Changing a nanobody against a GNAT family acetyltransferase

The target is a GNAT family acetyltransferase from Eubacteriales, possibly one domain of it: MNNRKSFYDVSSFYNKKAILKCSFKGMRYQVQGVSKEDDEKVLQADVWPEPFCYEKTPLDFHTVKEFEYSEDGLDKVYGWICEQYEARKDEWDFALKNPLDKAKQMGLM

The starting design is a nanobody, numbered sequentially rather than by an antibody scheme: EVQLVESGGGLVQAGGSLRLSCVASGIDIGGKRMAWYRQPPGNERDWVATIYKENALYADSVKGRFTVSRDNAKNTLYLQMNSLEPEDTATYYCWDGRRDIWGQGTLVTVSS

All structures and binding effects here are model predictions, and experiments might show otherwise.

The nanobody's CDR1 meets the target's helical Asp60 and Phe61, while CDR2 reaches from there to the helix bearing Gln105. CDR3 runs beside the target strand at Thr63, and framework residues Tyr37 and Trp47 cover the target's helical Arg88, Glu91 and Phe94. Each candidate changes a binder residue in the reference, the best design so far, which stays in place unless a candidate improves on it.

1. Tyr52 in CDR2 rests against the target's Asp60, Phe61, Gln105 and Met106. If p.Tyr52Glu were the only difference from the reference, would predicted binding remain the same? Result: No, it would decrease. No reliable pose emerges, so the new contacts are unknown. A negative charge beside target Asp60 and a greasy patch is plausibly unwelcome.

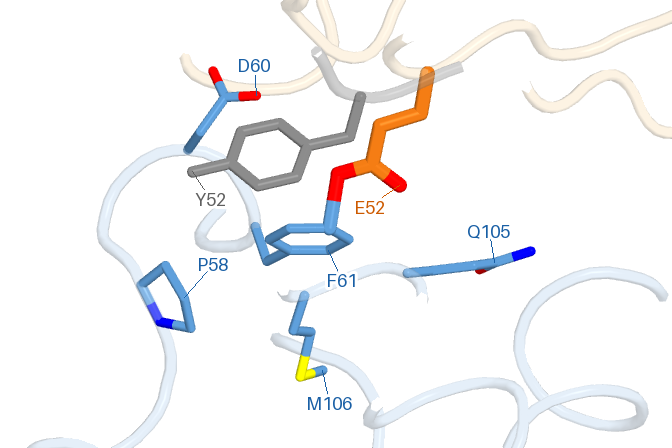
The p.Tyr52Glu change, old side chain gray and new orange, with target Asp60, Phe61, Gln105 and Met106 in blue. Each close-up shows one of several predicted models, with close polar atoms joined by dashes; the text goes by what most predictions agree on, which may be fewer bonds.

2. Ile51 in CDR2 only grazes target Gln105. Does p.Ile51Phe do anything to predicted binding? Result: Not really, it's neutral. Phenylalanine makes no lasting target contact. Binder Thr50 and Asn55 lose their hold on target Gln105, while binder Tyr52 gains a hydrogen bond to target Asp60, perhaps compensating.

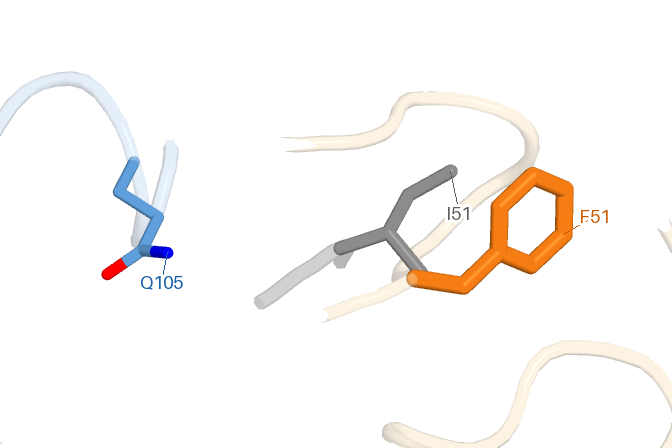
The p.Ile51Phe change with target Gln105.

3. Tyr52 spans the target's Asp60, Phe61, Gln105 and Met106. Is the p.Tyr52Asp candidate predicted to be a poorer binder than the reference? Result: Yes, a poorer binder. The complex has no dependable arrangement. As with glutamate, repulsion from target Asp60 is a possible cause.

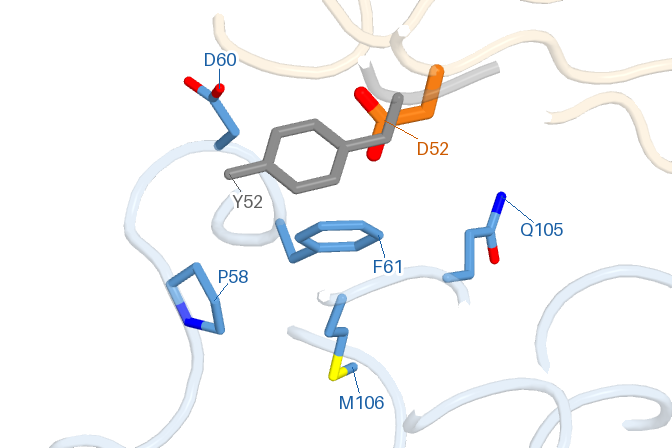
The p.Tyr52Asp change with target Asp60, Phe61, Gln105 and Met106.

4. Leu57 in CDR2 lies against target Phe94, Asp101 and Gln105. With p.Leu57Val alone, would computed binding remain the same? Result: Yes, about the same. Valine keeps Phe94 and Gln105 but misses Asp101, and binder Arg98 picks up target Leu59. A smaller aliphatic group seems sufficient.

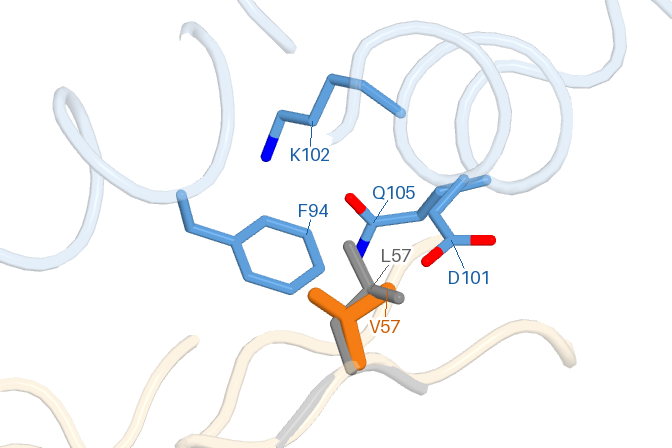
The p.Leu57Val change with target Phe94, Asp101 and Gln105.

5. Thr50 in CDR2 hydrogen-bonds to target Glu91 and, through its backbone, to Gln105. Does p.Thr50His affect modelled binding at all? Result: Not really. Histidine leans on Glu91 without those bonds, which suggests they are dispensable. Binder Arg33 loses its bond to target Thr63 and nears the like-charged Lys102, and binder Tyr52 leaves target Gln105.

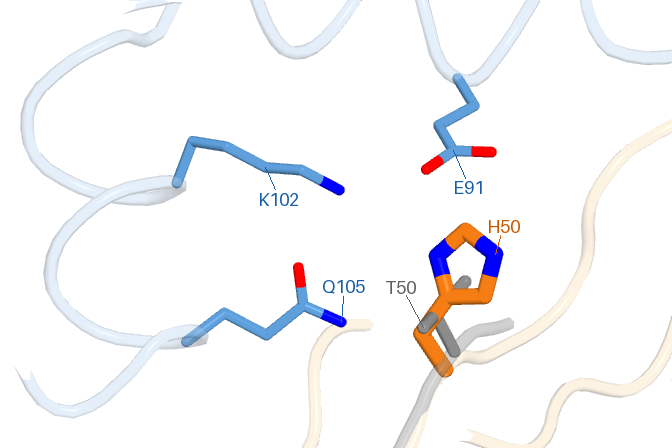
The p.Thr50His change with target Glu91, Lys102 and Gln105.

6. Lys32 in CDR1 just brushes target Asp60. Is the p.Lys32Ser candidate expected to bind more poorly than the reference? Result: Yes, more poorly, and its placement is uncertain. So faint a contact hardly explains this, though lysine may offer longer-range attraction to the acidic Asp60.

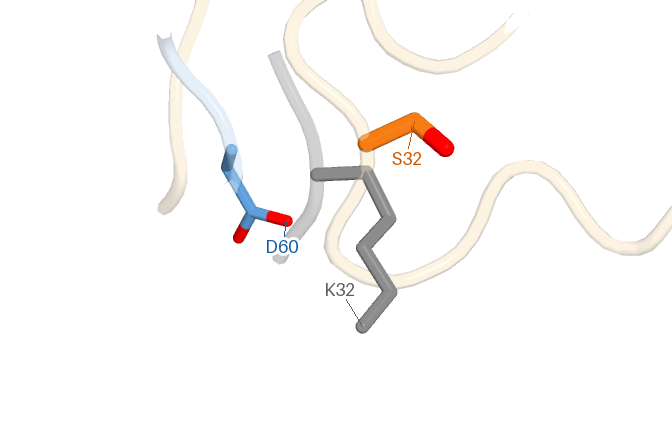
The p.Lys32Ser change with target Asp60.

7. Tyr52 covers target Asp60, Phe61, Gln105 and Met106. If p.Tyr52Val were the only difference, would predicted binding hold steady? Result: Yes, roughly. Valine retains only Phe61 and Gln105, and binder Asn55 loses its bond to the Gln105 backbone. In this design, a compact, uncharged residue apparently serves where the acids do not.

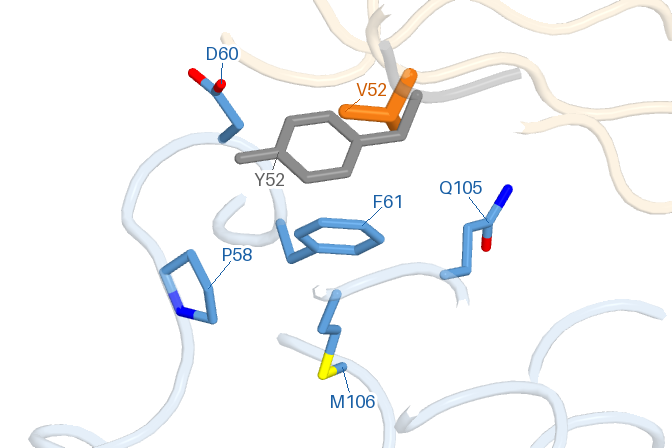
The p.Tyr52Val change with target Asp60, Phe61, Gln105 and Met106.

8. Ile51 sits at the fringe of the interface, scarcely reaching target Gln105. Does p.Ile51Leu alter computed binding? Result: No, it's neutral. Leucine is just as marginal a contact, so this side chain probably contributes little directly.

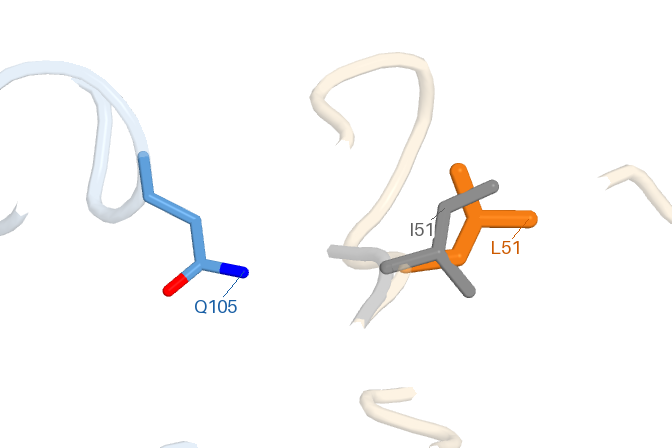
The p.Ile51Leu change with target Gln105.

9. Asp100 in CDR3 touches target Thr63 and hydrogen-bonds to Trp80 and Gln84. Is the p.Asp100Met candidate a poorer predicted binder than the reference? Result: Yes, a poorer one, with no trustworthy pose. Methionine lacks the carboxylate oxygens that accept hydrogen bonds, which likely costs CDR3 an anchor.

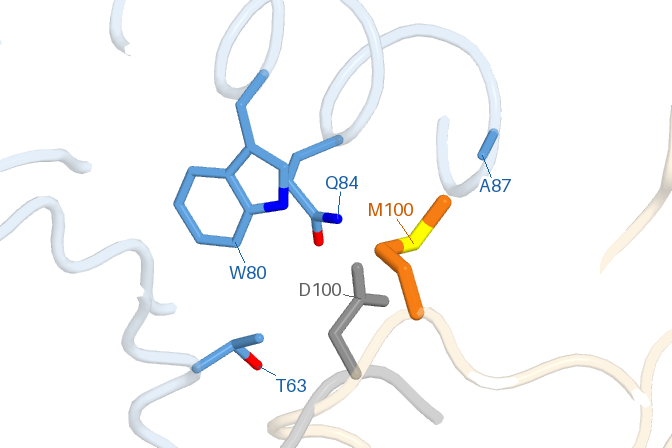
The p.Asp100Met change, laid onto the earlier design's pose, with target Thr63, Trp80 and Gln84.

10. Asn55 in CDR2 contacts target Gln105 and hydrogen-bonds to its backbone. With only p.Asn55Ile, would modelled binding remain the same? Result: No, it would increase greatly, and this candidate becomes the reference. Isoleucine nestles against Gln105 and bonds to it through its own backbone. Binder Leu57 gains target Lys102, and binder Arg98 gains target Leu59. A branched, nonpolar side chain may seat the loop better while the main chain supplies the polar link.

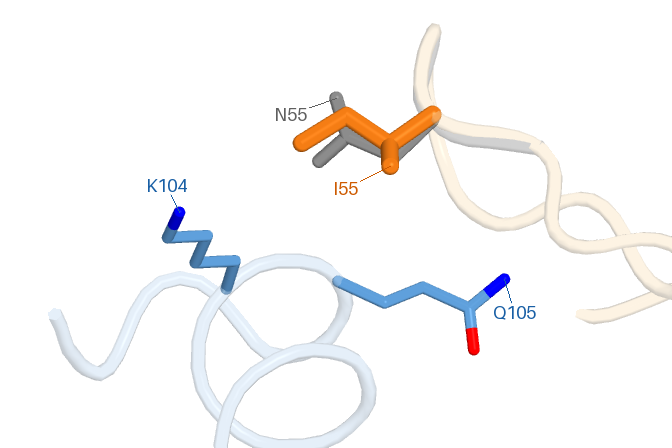
The p.Asn55Ile change with target Lys104 and Gln105.

11. Arg33 in CDR1 touches target Phe61, hydrogen-bonds to Thr63 and the backbone of Asp60 and Phe61, and lies near the target's Arg88. Does p.Arg33His do anything to predicted binding? Result: Yes, it strengthens it, and the change joins p.Asn55Ile in the reference. Histidine rests on Asp60 and Phe61, keeping only the bond to the Asp60 backbone. Binder Thr50 shifts its hydrogen bonding from target Glu91 to Gln105. Relief of repulsion from Arg88 may outweigh the lost bonds.

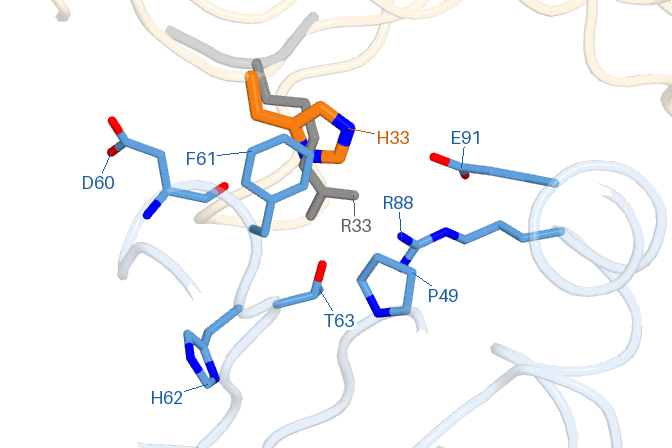
The p.Arg33His change with target Asp60, Phe61, Thr63 and Arg88.

12. Tyr52 now touches target Pro58 as well as Asp60, Phe61, Gln105 and Met106. Is the p.Tyr52Gln candidate predicted to bind more poorly than the reference? Result: Yes, far more poorly. Glutamine hydrogen-bonds to Asp60 and keeps Phe61 and Gln105, but abandons Pro58 and Met106, while binder Thr50 slips off target Glu91. The ring's breadth may matter more in this reference than in the starting design, which tolerates valine.

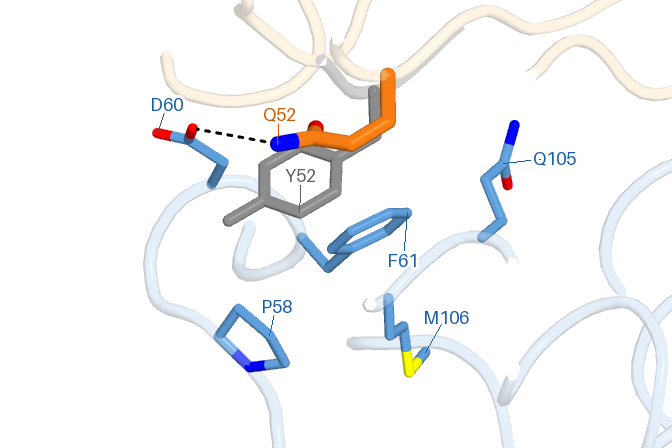
The p.Tyr52Gln change with target Pro58, Asp60, Phe61, Gln105 and Met106.

13. Thr50 leans on target Glu91 and hydrogen-bonds to Gln105. If p.Thr50Ser were the only difference, would expected binding remain the same? Result: Yes, about the same. Serine preserves the Gln105 bond and lets go of Glu91, so threonine's methyl group appears to add little.

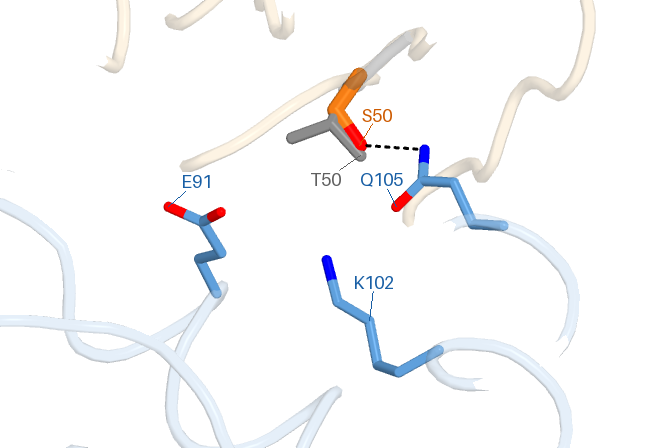
The p.Thr50Ser change with target Glu91 and Gln105.

14. Arg98 in CDR3 touches target Leu59, hydrogen-bonds to the backbone of Leu59 and His62, and pairs main chain to main chain with Val64. Does p.Arg98Tyr affect computed binding? Result: Yes, it weakens it. Tyrosine lies against Leu59 and Val64 with none of those bonds. Arginine's long, flexible hydrogen-bond donor probably suits the exposed backbone better than a rigid ring.

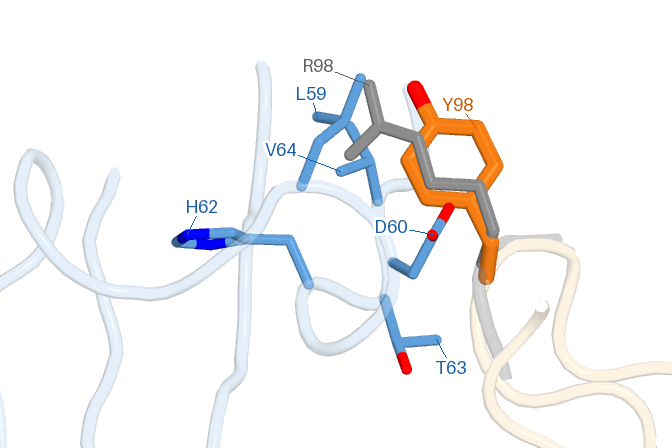
The p.Arg98Tyr change with target Leu59, His62 and Val64.

15. Gly97 in CDR3 hydrogen-bonds through its backbone to target Thr63. Is the p.Gly97Arg candidate a poorer modelled binder than the reference? Result: Yes, a poorer binder. Arginine forms a salt bridge with target Glu91 but presses against the positive Arg88, and the Thr63 bond disappears. Binder Tyr37 moves from Arg88 toward Glu91, and binder Arg98 loses its bond to target Leu59. Crowding and repulsion likely outweigh the salt bridge.

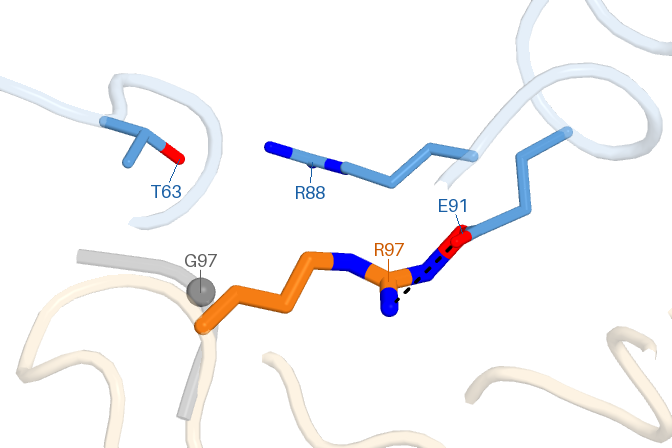
The p.Gly97Arg change with target Thr63, Arg88 and Glu91.

16. Tyr52 lies across target Pro58, Asp60, Phe61, Gln105 and Met106. With p.Tyr52Leu alone, would predicted binding remain the same? Result: No, it would fall sharply. Leucine reaches only Phe61 and Gln105, and binder Thr50 loses target Glu91 and Gln105. Nonpolar character alone seems insufficient. Valine makes the same contacts without penalty in the starting design, so the difference may lie in shape or in the surrounding changes.

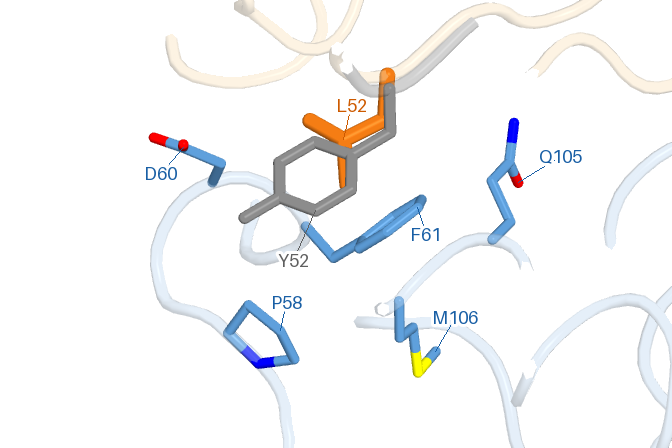
The p.Tyr52Leu change with target Pro58, Asp60, Phe61, Gln105 and Met106.

17. Trp95 in CDR3 lies against target Arg88. Does p.Trp95Tyr do anything to expected binding? Result: Yes, it strengthens it, and the change is carried into the reference. Tyrosine keeps the contact and adds a hydrogen bond to Arg88, although binder Arg98 loses its bond to the target's Leu59 backbone. An aromatic ring bearing a hydroxyl plausibly suits both arginine's flat face and its donor groups.

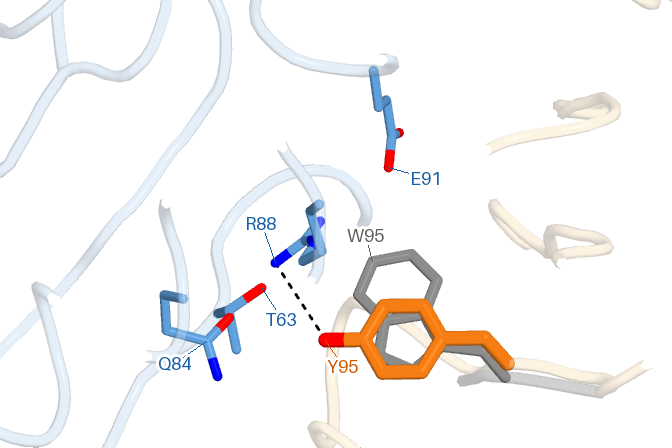
The p.Trp95Tyr change with target Arg88 and Glu91.

18. Leu57 sits among target Phe94, Asp101, Lys102 and Gln105. Is the p.Leu57Phe candidate predicted to be a poorer binder than the reference? Result: Yes, a much poorer one. Phenylalanine trades Lys102 for Lys104. Binder His33 and Trp47 gain hydrogen bonds to target Asp60 and Asp90 respectively, but Trp47 leaves target Glu91 and Phe94, and binder Tyr37 loses its Glu91 bond. The larger ring probably displaces the framework from its helix.

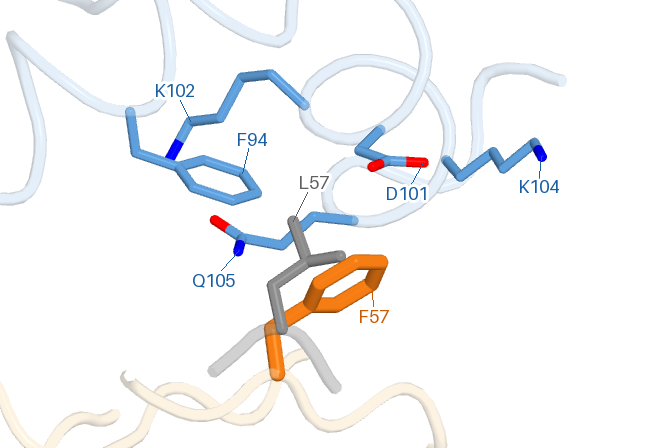
The p.Leu57Phe change with target Phe94, Asp101, Lys102, Lys104 and Gln105.

19. Leu57 occupies the space by target Phe94, Asp101, Lys102 and Gln105. If p.Leu57Tyr were the only difference, would computed binding remain the same? Result: No, it would drop steeply. Tyrosine keeps those contacts except Lys102. Binder His33 and Trp47 again gain hydrogen bonds, but Trp47 and Thr50 come away from target Glu91, and Thr50 loses its bond to target Gln105. Since valine is tolerated earlier and neither ring is here, bulk is the likely problem.

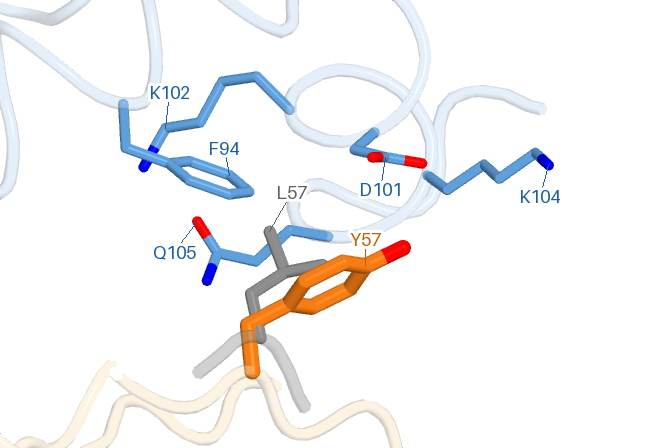
The p.Leu57Tyr change with target Phe94, Asp101, Lys102 and Gln105.

The best design overall is candidate 17, which combines p.Arg33His, p.Asn55Ile and p.Trp95Tyr: EVQLVESGGGLVQAGGSLRLSCVASGIDIGGKHMAWYRQPPGNERDWVATIYKEIALYADSVKGRFTVSRDNAKNTLYLQMNSLEPEDTATYYCYDGRRDIWGQGTLVTVSS

It is predicted to bind far better than the starting design, and its interface is modelled with confidence.

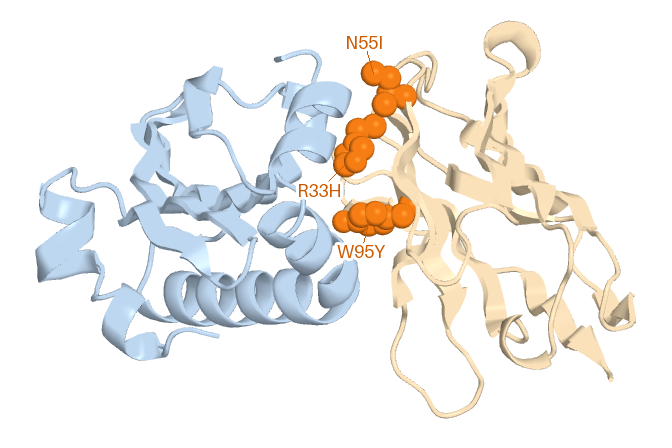
The whole final complex, target pale blue and binder pale orange, with side chains that differ from the start as orange spheres.

What does this target want from a binder? Around target Phe61 and Gln105, the predictions favor histidine at binder position 33, a broad tyrosine at 52, a nonpolar isoleucine at 55 and a modest aliphatic residue at 57. Facing target Arg88, they favor tyrosine at 95. Along the target strand, they favor keeping the binder's Gly97, the hydrogen-bond donor Arg98 and the acceptor Asp100. Binder Lys32 also appears worth keeping, while positions 50 and 51 tolerate the changes tried. Framework Tyr37 and Trp47 cover the target helix, and framework Glu44 pairs with target Lys89, though none is tested directly.

The predictions argue against acids at binder position 52, against glutamine or leucine there in the improved design, against aromatic rings at 57, and against positive charge close to target Arg88.